Side-chain changes in an antibody Fv against ribosomal protein uL22

The starting design is an antibody Fv modelled against uL22, a protein of the large ribosomal subunit, here from Bacillota. It sits across one target helix and the loop that follows it.

Target sequence: MATRSKEKAAARKANADKRPQAHAKYIRISPRKVKIVIDLIRGKSVDEAAAILQFTPKAASPVVLKVLNSAIANAVNNQELNRDNLYVAEVYANPGPTLKRYVARSRGSASPMLKRTSHISVVLDQK

Starting Fv: VH: EVTLKESGPALVKPTQTLTLTCTFSGFSERPDYLVLGWIRQPPGKALEWLANILNPEYIYYNPSLKNRLTISKDTSKNQVVLTMTNMDPVDTATYYCARFVQGYIVVWGQGTMVTVSS VL: DIQMTQSPSSLSASVGDRVTITCLASEDIDSFLAWYQQKPGKAPKLLIYAADTLQSGVPSRFSGSGSGTDYTLTISSLQPEDFATYYCQQHNESPLTFGGGTKVEIK

Co-folded model of the target and the binder:
């Protein structure tokens, strides 16, 4: 009989995370495209991360910047932390629902078009 | 208010190196976090992007010119410097300093005309 | 590299006309397209970014539309100050690239 110890450990880690964070769900950008951008900011100070996102001409950059700014506001306003000490501790994009759209074809048929979505998370910590 | 001011020689001889300086001021953001760069326009022709910089780790060059271009930013002087080697008459253009956001240009300098001629 | 093809290269129009300028990208640029206006002897000015977002202070007669590879700038009722050259620019990826320009002249 397989044990559930790995599942219990994962649940405990998720429940313990009290670091300031923000999340955006149902973003109409694929996780692969988002991952290219979020990998640039992992471990950076929040000020450098924001500047990198303004530098990077990618579709995901403004969305990730909005999530980052929300996480900063949570840290500064809700936990009264010093902005100068904040860095991007974790950042990730999980797959959201795949949206199906049907485009009309000749002779009355339709074909599916798939649109991937992402759930984006930014977690900050203090240095 | 916000300004970007280009300076450098108006006339350069072929094969010489062009150095252009952009002095920026009036931005509410810290100099370290401004994305700045250069665009040129030959007389009567279209715009061509050259380079932009956030810091030494984050620089983009136009690959058609990358072996000729060097961009640097000195935040203590509020300056961005473009160096372009081996100038040729086809490089005659107005050179603009610019502020970039997400790859588009929100602020343009007034430009400086550089003529490459013997 | 993403090439931008702009058409027409020039056009003549009268005050009050509806003007449409087209920009084609060689690849999908995901609506990351900007439009600039340039008057003679002056630096360009940002009109629109992200295909359809109007820059602050730009008159509402300017609008942008399009997706994928096909984009359009529309001036709904041309004014005397709108006679200029217009450039599109993709801002989806480096290298940043511009269209060849469209000169709008008085008829």
């Amino acid at each position: 009989m397989a044990t559930r110890s790995k599942e219990k450990a994962a649940a405990r880690k998720a429940n313990a995370d009290k670091r300031p964070q923000a999340h955006a769900k149902y973003i109409r950008i694929s996780p692969r495209k988002v991952k290219i951008v979020i990998d640039l900011i992992r471990g950076k100070s929040v000020d450098e991360a924001a500047a990198i996102l303004q530098f990077t001409p990618k579709a995901a950059s403004p969305v990730v910047l909005k999530v980052l700014n929300s996480a900063i506001a949570n840290a500064v306003n809700n936990q009264e932390l010093n902005r100068d000490n904040l860095y991007v501790a974790e950042v990730y994009a999980n797959p959201g629902p795949t949206l199906k759209r049907y485009v009309a074809r000749s002779r009355g048929s339709a074909s599916p078009m798939l649109k991937r979505t992402s759930h984006i998370s930014v977690v900050l910590d203090q240095k | 208010e916000v300004t970007l001011k280009e300076s450098g020689p108006a006339l350069v001889k072929p094969t010489q190196t062009l150095t252009l300086t952009c002095t920026f001021s009036g931005f509410s953001e810290r100099p370290d976090y401004l994305v700045l760069g250069w665009i040129r326009q030959p007389p009567g022709k279209a715009l061509e992007w050259l380079a932009n910089i956030l810091n030494p780790e984050y620089i983009y060059y136009n690959p058609s010119l990358k072996n000729r271009l060097t961009i640097s930013k000195d935040t203590s002087k509020n300056q961005v410097v473009l160096t372009m080697t081996n100038m040729d008459p086809v490089d005659t253009a107005t050179y603009y300093c610019a502020r970039f956001v997400q790859g588009y240009i929100v602020v343009w300098g007034q430009g400086t005309m550089v003529t490459v001629s013997s | 590299d993403i090439q931008m093809t702009q058409s027409p290269s020039s056009l003549s129009a009268s005050v009050g006309d509806r003007v449409t300028i087209t920009c084609l990208a060689s690849e999908d640029i995901d609506s990351f397209l900007a439009w600039y206006q340039q008057k003679p002897g002056k630096a360009p000015k940002l009109l629109i970014y992200a295909a359809d977002t109007l820059q602050s202070g730009v008159p509402s007669r300017f609008s942008g539309s399009g997706s994928g590879t096909d984009y359009t700038l529309t001036i709904s009722s041309l004014q005397p100050e709108d006679f200029a050259t217009y450039y599109c620019q993709q801002h989806n990826e480096s290298p940043l690239t511009f269209g060849g320009g469209t000169k709008v002249e008085i008829k």

None of these antibodies has been made or assayed, so the structures and outcomes are all predictions. Numbering runs sequentially along each chain and follows no antibody scheme.

Heavy-chain V35, L54, Y58 and Y60 gather around target F55, with L54 and Y58 also covering target I52. Heavy-chain Y33 lies over target D47, E48 and A51, while heavy-chain E57 sits near the like charge of E48. In CDR-H3, R99 and Q102 hydrogen-bond to target Q54, and light-chain F32 rests on target A59. Each mutant is built on and compared with the best design so far, which I call the reference.

1. Heavy-chain Y60P ranks far lower than the starting design. The tyrosine in CDR-H2 lies against target F55, but with proline there the Fv has no reliably predicted placement. Proline restricts the backbone and removes an amide hydrogen, so a distorted CDR-H2 is a plausible cause, although there are no new contacts to check that against.

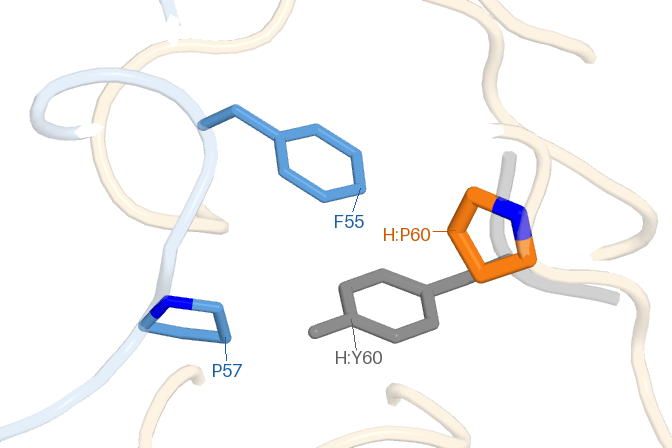
Heavy-chain Y60P near target F55 and P57, with the old side chain in gray, the new one in orange and target residues in blue. Throughout, dashed lines are the polar contacts of just the one model drawn; the discussion ignores those that don't recur across predictions.

2. Heavy-chain L54R comes out far behind in the prediction. This CDR-H2 leucine covers target A51, I52 and F55, a nonpolar patch on the helix, and the arginine mutant cannot be positioned on the target with confidence. Burying a long, charged side chain there probably costs more than the nearby acidic residues can repay.

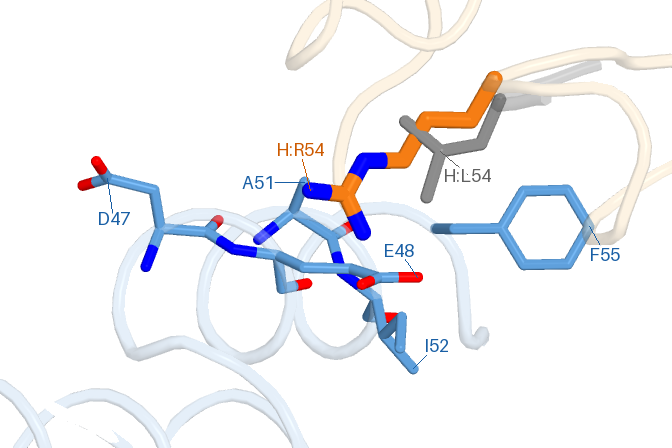
Heavy-chain L54R, overlaid on the reference pose, with target D47, E48, A51, I52 and F55.

3. Heavy-chain Y33L ranks about level with the reference. Leucine at this CDR-H1 position still touches target D47 and A51 but no longer reaches E48, and the hydrogen bond from heavy-chain R99 to target Q54 also disappears. Neither contact seems decisive here. With nothing gained, the tyrosine stays.

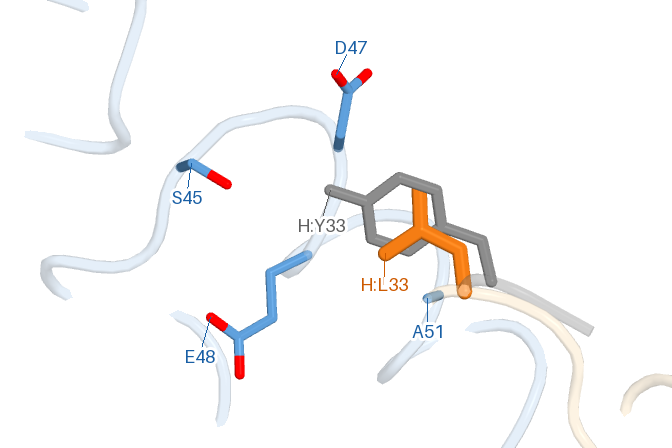
Heavy-chain Y33L beside target D47, E48 and A51.

4. Light-chain S94Y comes out far ahead in the prediction and becomes the reference. Serine in this part of CDR-L3 only grazes target P57, whereas tyrosine lies against both F55 and P57 and hydrogen-bonds to the F55 backbone. The likely benefit is reach: the ring fills space where the target helix runs into the loop, and the hydroxyl can find a polar partner at the same time.

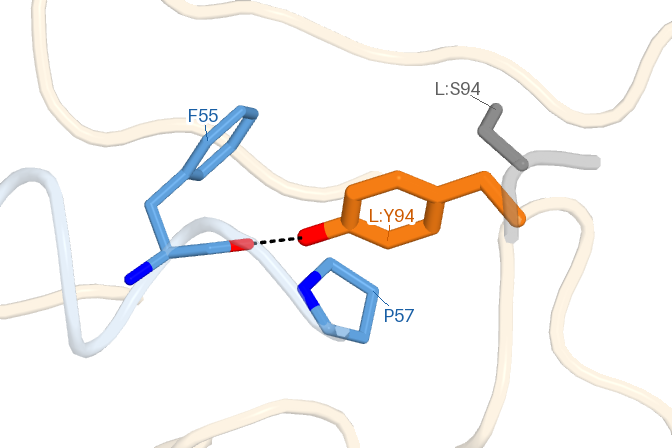
Light-chain S94Y with target F55 and P57.

5. Heavy-chain V101Y ranks higher and is carried forward. The CDR-H3 valine makes only marginal contact with target Q54. Tyrosine settles against that glutamine and extends to L65 on the next target helix, which suggests that the gain comes from covering more nonpolar surface.

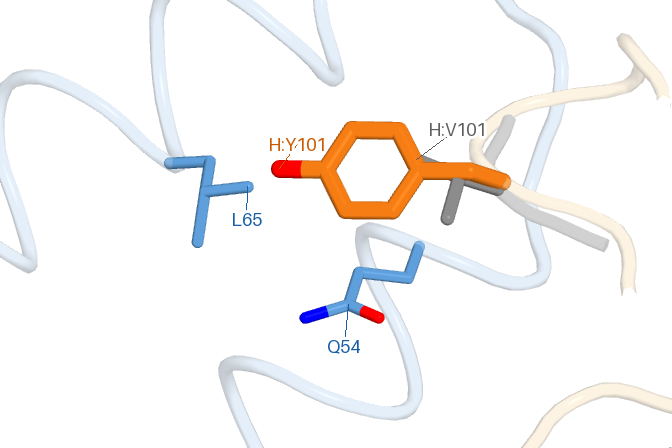
Heavy-chain V101Y with target Q54 and L65.

6. With heavy-chain Q102F, the design comes out ahead in the prediction, and this is the new reference. Glutamine contacts target Q54 and P62 and makes a main-chain hydrogen bond to the backbone of Q54. Phenylalanine keeps all of that and adds target L53, S61 and L65. A site lined by leucines and a proline plausibly suits a hydrophobic ring better than a polar amide, and the backbone bond needs no particular side chain.

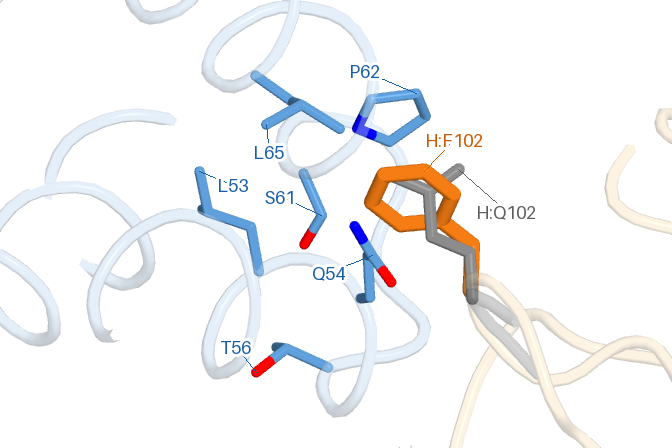
Heavy-chain Q102F among target L53, Q54, S61, P62 and L65.

7. Heavy-chain Y60R leaves the ranking essentially unchanged and is not kept. Arginine lies against target F55 as tyrosine does, presumably using its methylene groups. An aromatic ring therefore looks optional here, which supports reading the proline result as a backbone problem.

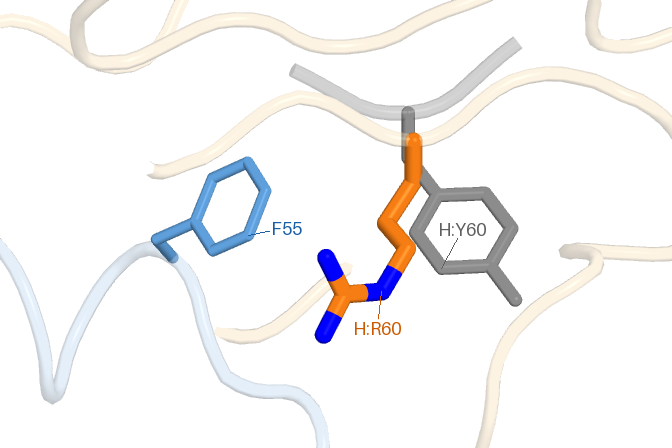
Heavy-chain Y60R next to target F55.

8. Light-chain N92Y ranks about the same as the reference, so asparagine stays. Both residues at this CDR-L3 position merely skim target P57 and K58. Tyrosine helps at light-chain 94, where it forms new contacts, but here the extra bulk appears to find nothing to engage.

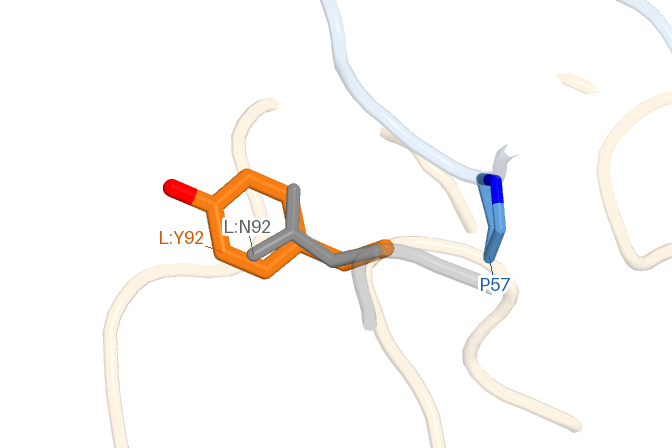
Light-chain N92Y near target P57.

9. Heavy-chain I59T comes out roughly even in the prediction and is not adopted. Isoleucine and threonine alike sit in CDR-H2 at the very edge of contact with target F55. The close approach of heavy-chain E57 to target E48 goes away in this mutant, with no evident benefit, so that repulsion may be minor.

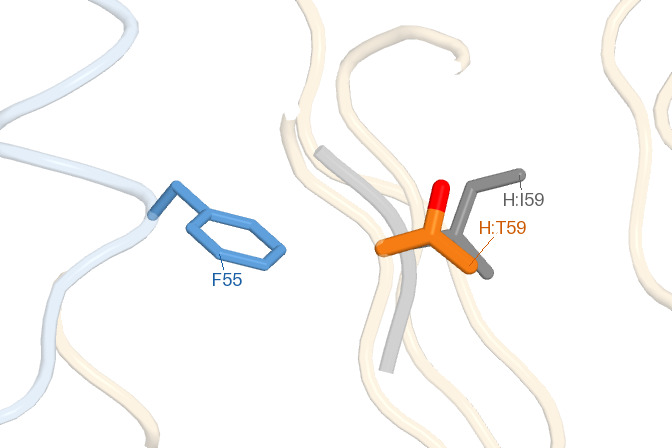
Heavy-chain I59T near target F55.

10. Heavy-chain G103M together with light-chain E93I/L96M ranks far lower. In CDR-H3, methionine presses on target P57, where glycine only brushes Q54 and P57. In CDR-L3, both the packing of L96 on target P57 and the faint contact from E93 are lost, and neither replacement holds a lasting contact. Light-chain Y94 also slips off target F55. Heavy-chain Y60 gains target P57 and heavy-chain E57 moves away from target E48, evidently without making up the loss. The heavy-chain methionine may be crowding out CDR-L3, but no substitution can be blamed individually.

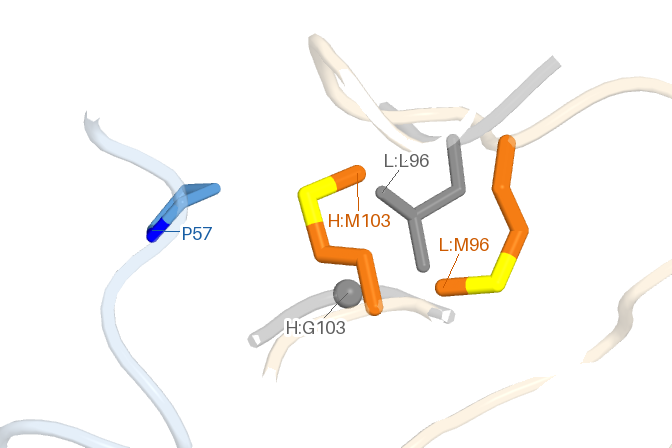
Heavy-chain G103M and light-chain L96M around target P57.

11. Heavy-chain V35Y falls far behind in the prediction. In the reference, this CDR-H1 valine touches target Q54 and F55. Tyrosine keeps both and adds a hydrogen bond to the F55 backbone, and heavy-chain N52 gains contact with F55 too. However, light-chain Y94 loses its packing on target F55, and light-chain L96 loses target P57. My reading is that the large ring displaces CDR-L3, so the local gains cost more valuable contacts on the other chain.

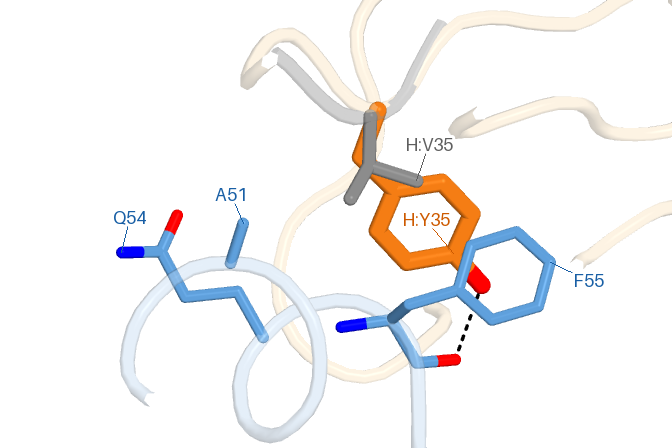
Heavy-chain V35Y with target A51, Q54 and F55.

12. Combining heavy-chain Y58L/F102M with light-chain Y94M gives a mutant that ranks lower. Heavy-chain L58 holds target F55 but gives up I52, while heavy-chain M102 keeps all the partners of the phenylalanine. Light-chain M94 retains target P57 but loses both the packing and the hydrogen bond at F55. Target P57 also loses light-chain L96 and picks up heavy-chain Y60. The contacts point toward the missing tyrosines more than the missing phenylalanine, though the substitutions are not separated.

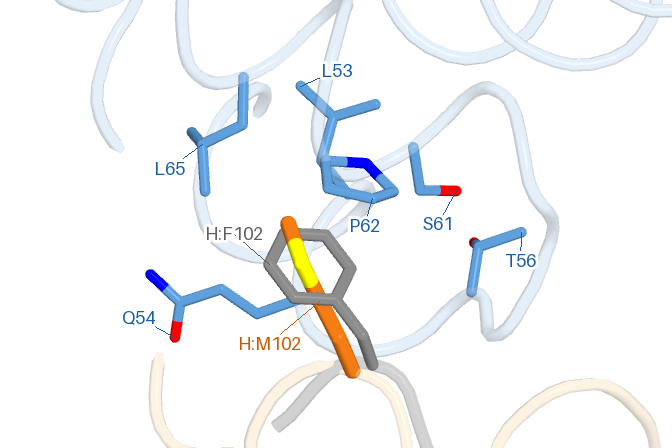
Heavy-chain F102M among target L53, Q54, S61, P62 and L65.

13. Heavy-chain Y101V plus light-chain F32L/N92D comes out ahead in the prediction, and all of it is carried forward. In CDR-L1, leucine touches target K58 as well as A59, where phenylalanine reaches only A59. Light-chain D92 makes a backbone hydrogen bond to target K58, replacing the asparagine's glancing contact, and its negative charge may also suit that lysine. Heavy-chain 101 contacts target Q54 as either tyrosine or valine. By now the tyrosine no longer holds target L65, which heavy-chain F102 covers, so reverting it may cost little. The credit belongs to the set as a whole.

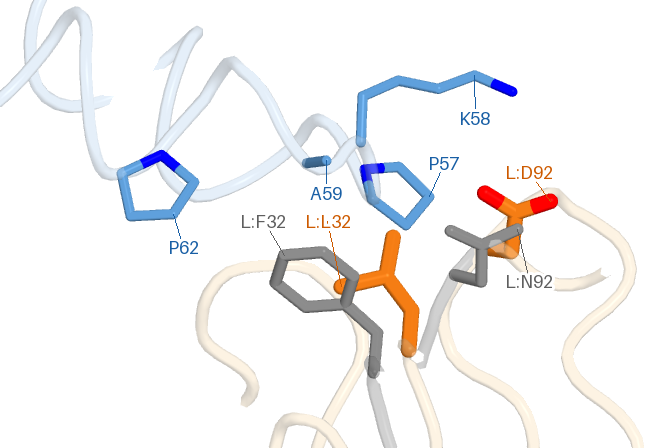
Light-chain F32L/N92D with target P57, K58, A59 and P62.

14. Heavy-chain Y60E ranks about even with the reference, which stays as it is. Glutamate, like the tyrosine it replaces, rests against target F55. Since either charge is tolerated, this position is probably exposed enough for a polar tip to stay in water while the rest of the side chain touches the target.

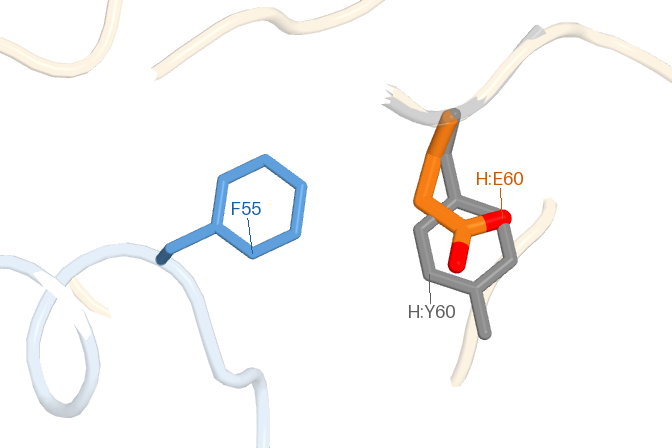
Heavy-chain Y60E next to target F55.

The best design overall is mutant 13, which ranks far higher than the start and has a confidently predicted interface. It carries heavy-chain Q102F and light-chain F32L/N92D/S94Y, with heavy-chain 101 back at valine. Its model also shows salt bridges from heavy-chain R30 to target D84 and from light-chain D30 to target K33, neither probed by a substitution.

Final Fv: VH: EVTLKESGPALVKPTQTLTLTCTFSGFSERPDYLVLGWIRQPPGKALEWLANILNPEYIYYNPSLKNRLTISKDTSKNQVVLTMTNMDPVDTATYYCARFVFGYIVVWGQGTMVTVSS VL: DIQMTQSPSSLSASVGDRVTITCLASEDIDSLLAWYQQKPGKAPKLLIYAADTLQSGVPSRFSGSGSGTDYTLTISSLQPEDFATYYCQQHDEYPLTFGGGTKVEIK

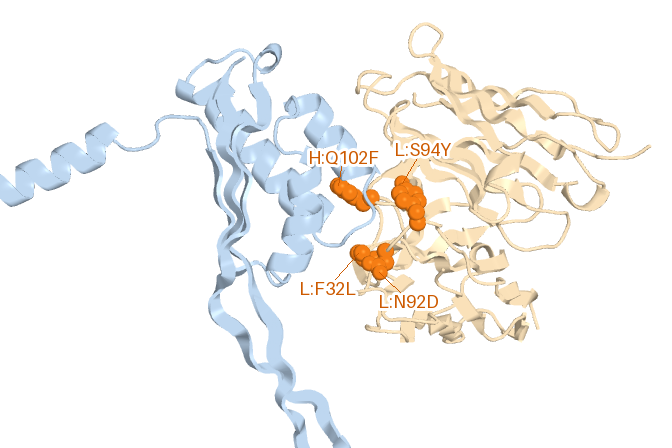
The final complex, with the target in pale blue, the Fv in pale orange and the side chains that differ from the start as orange spheres.

For this target, the predictions favor a binder that encloses F55 and P57 with both chains. That means hydrophobic cover on the helix from heavy-chain L54 and Y58, a compact residue at heavy-chain 35, and light-chain L96 against target P57. Light-chain 94 does best with a tyrosine that both packs and hydrogen-bonds. At heavy-chain 102 they favor a large hydrophobic side chain reaching target L53, P62 and L65 while the backbone pairs with Q54. Light-chain L32 and D92 beside target K58 are favored too, though only as part of a combined change.

The predictions argue against arginine at heavy-chain 54, proline at the otherwise tolerant heavy-chain 60, and added bulk at heavy-chain 35 or possibly 103. Larger side chains are expected to help binding where they reach uncovered target surface and leave the CDR-L3 contacts with target F55 and P57 intact.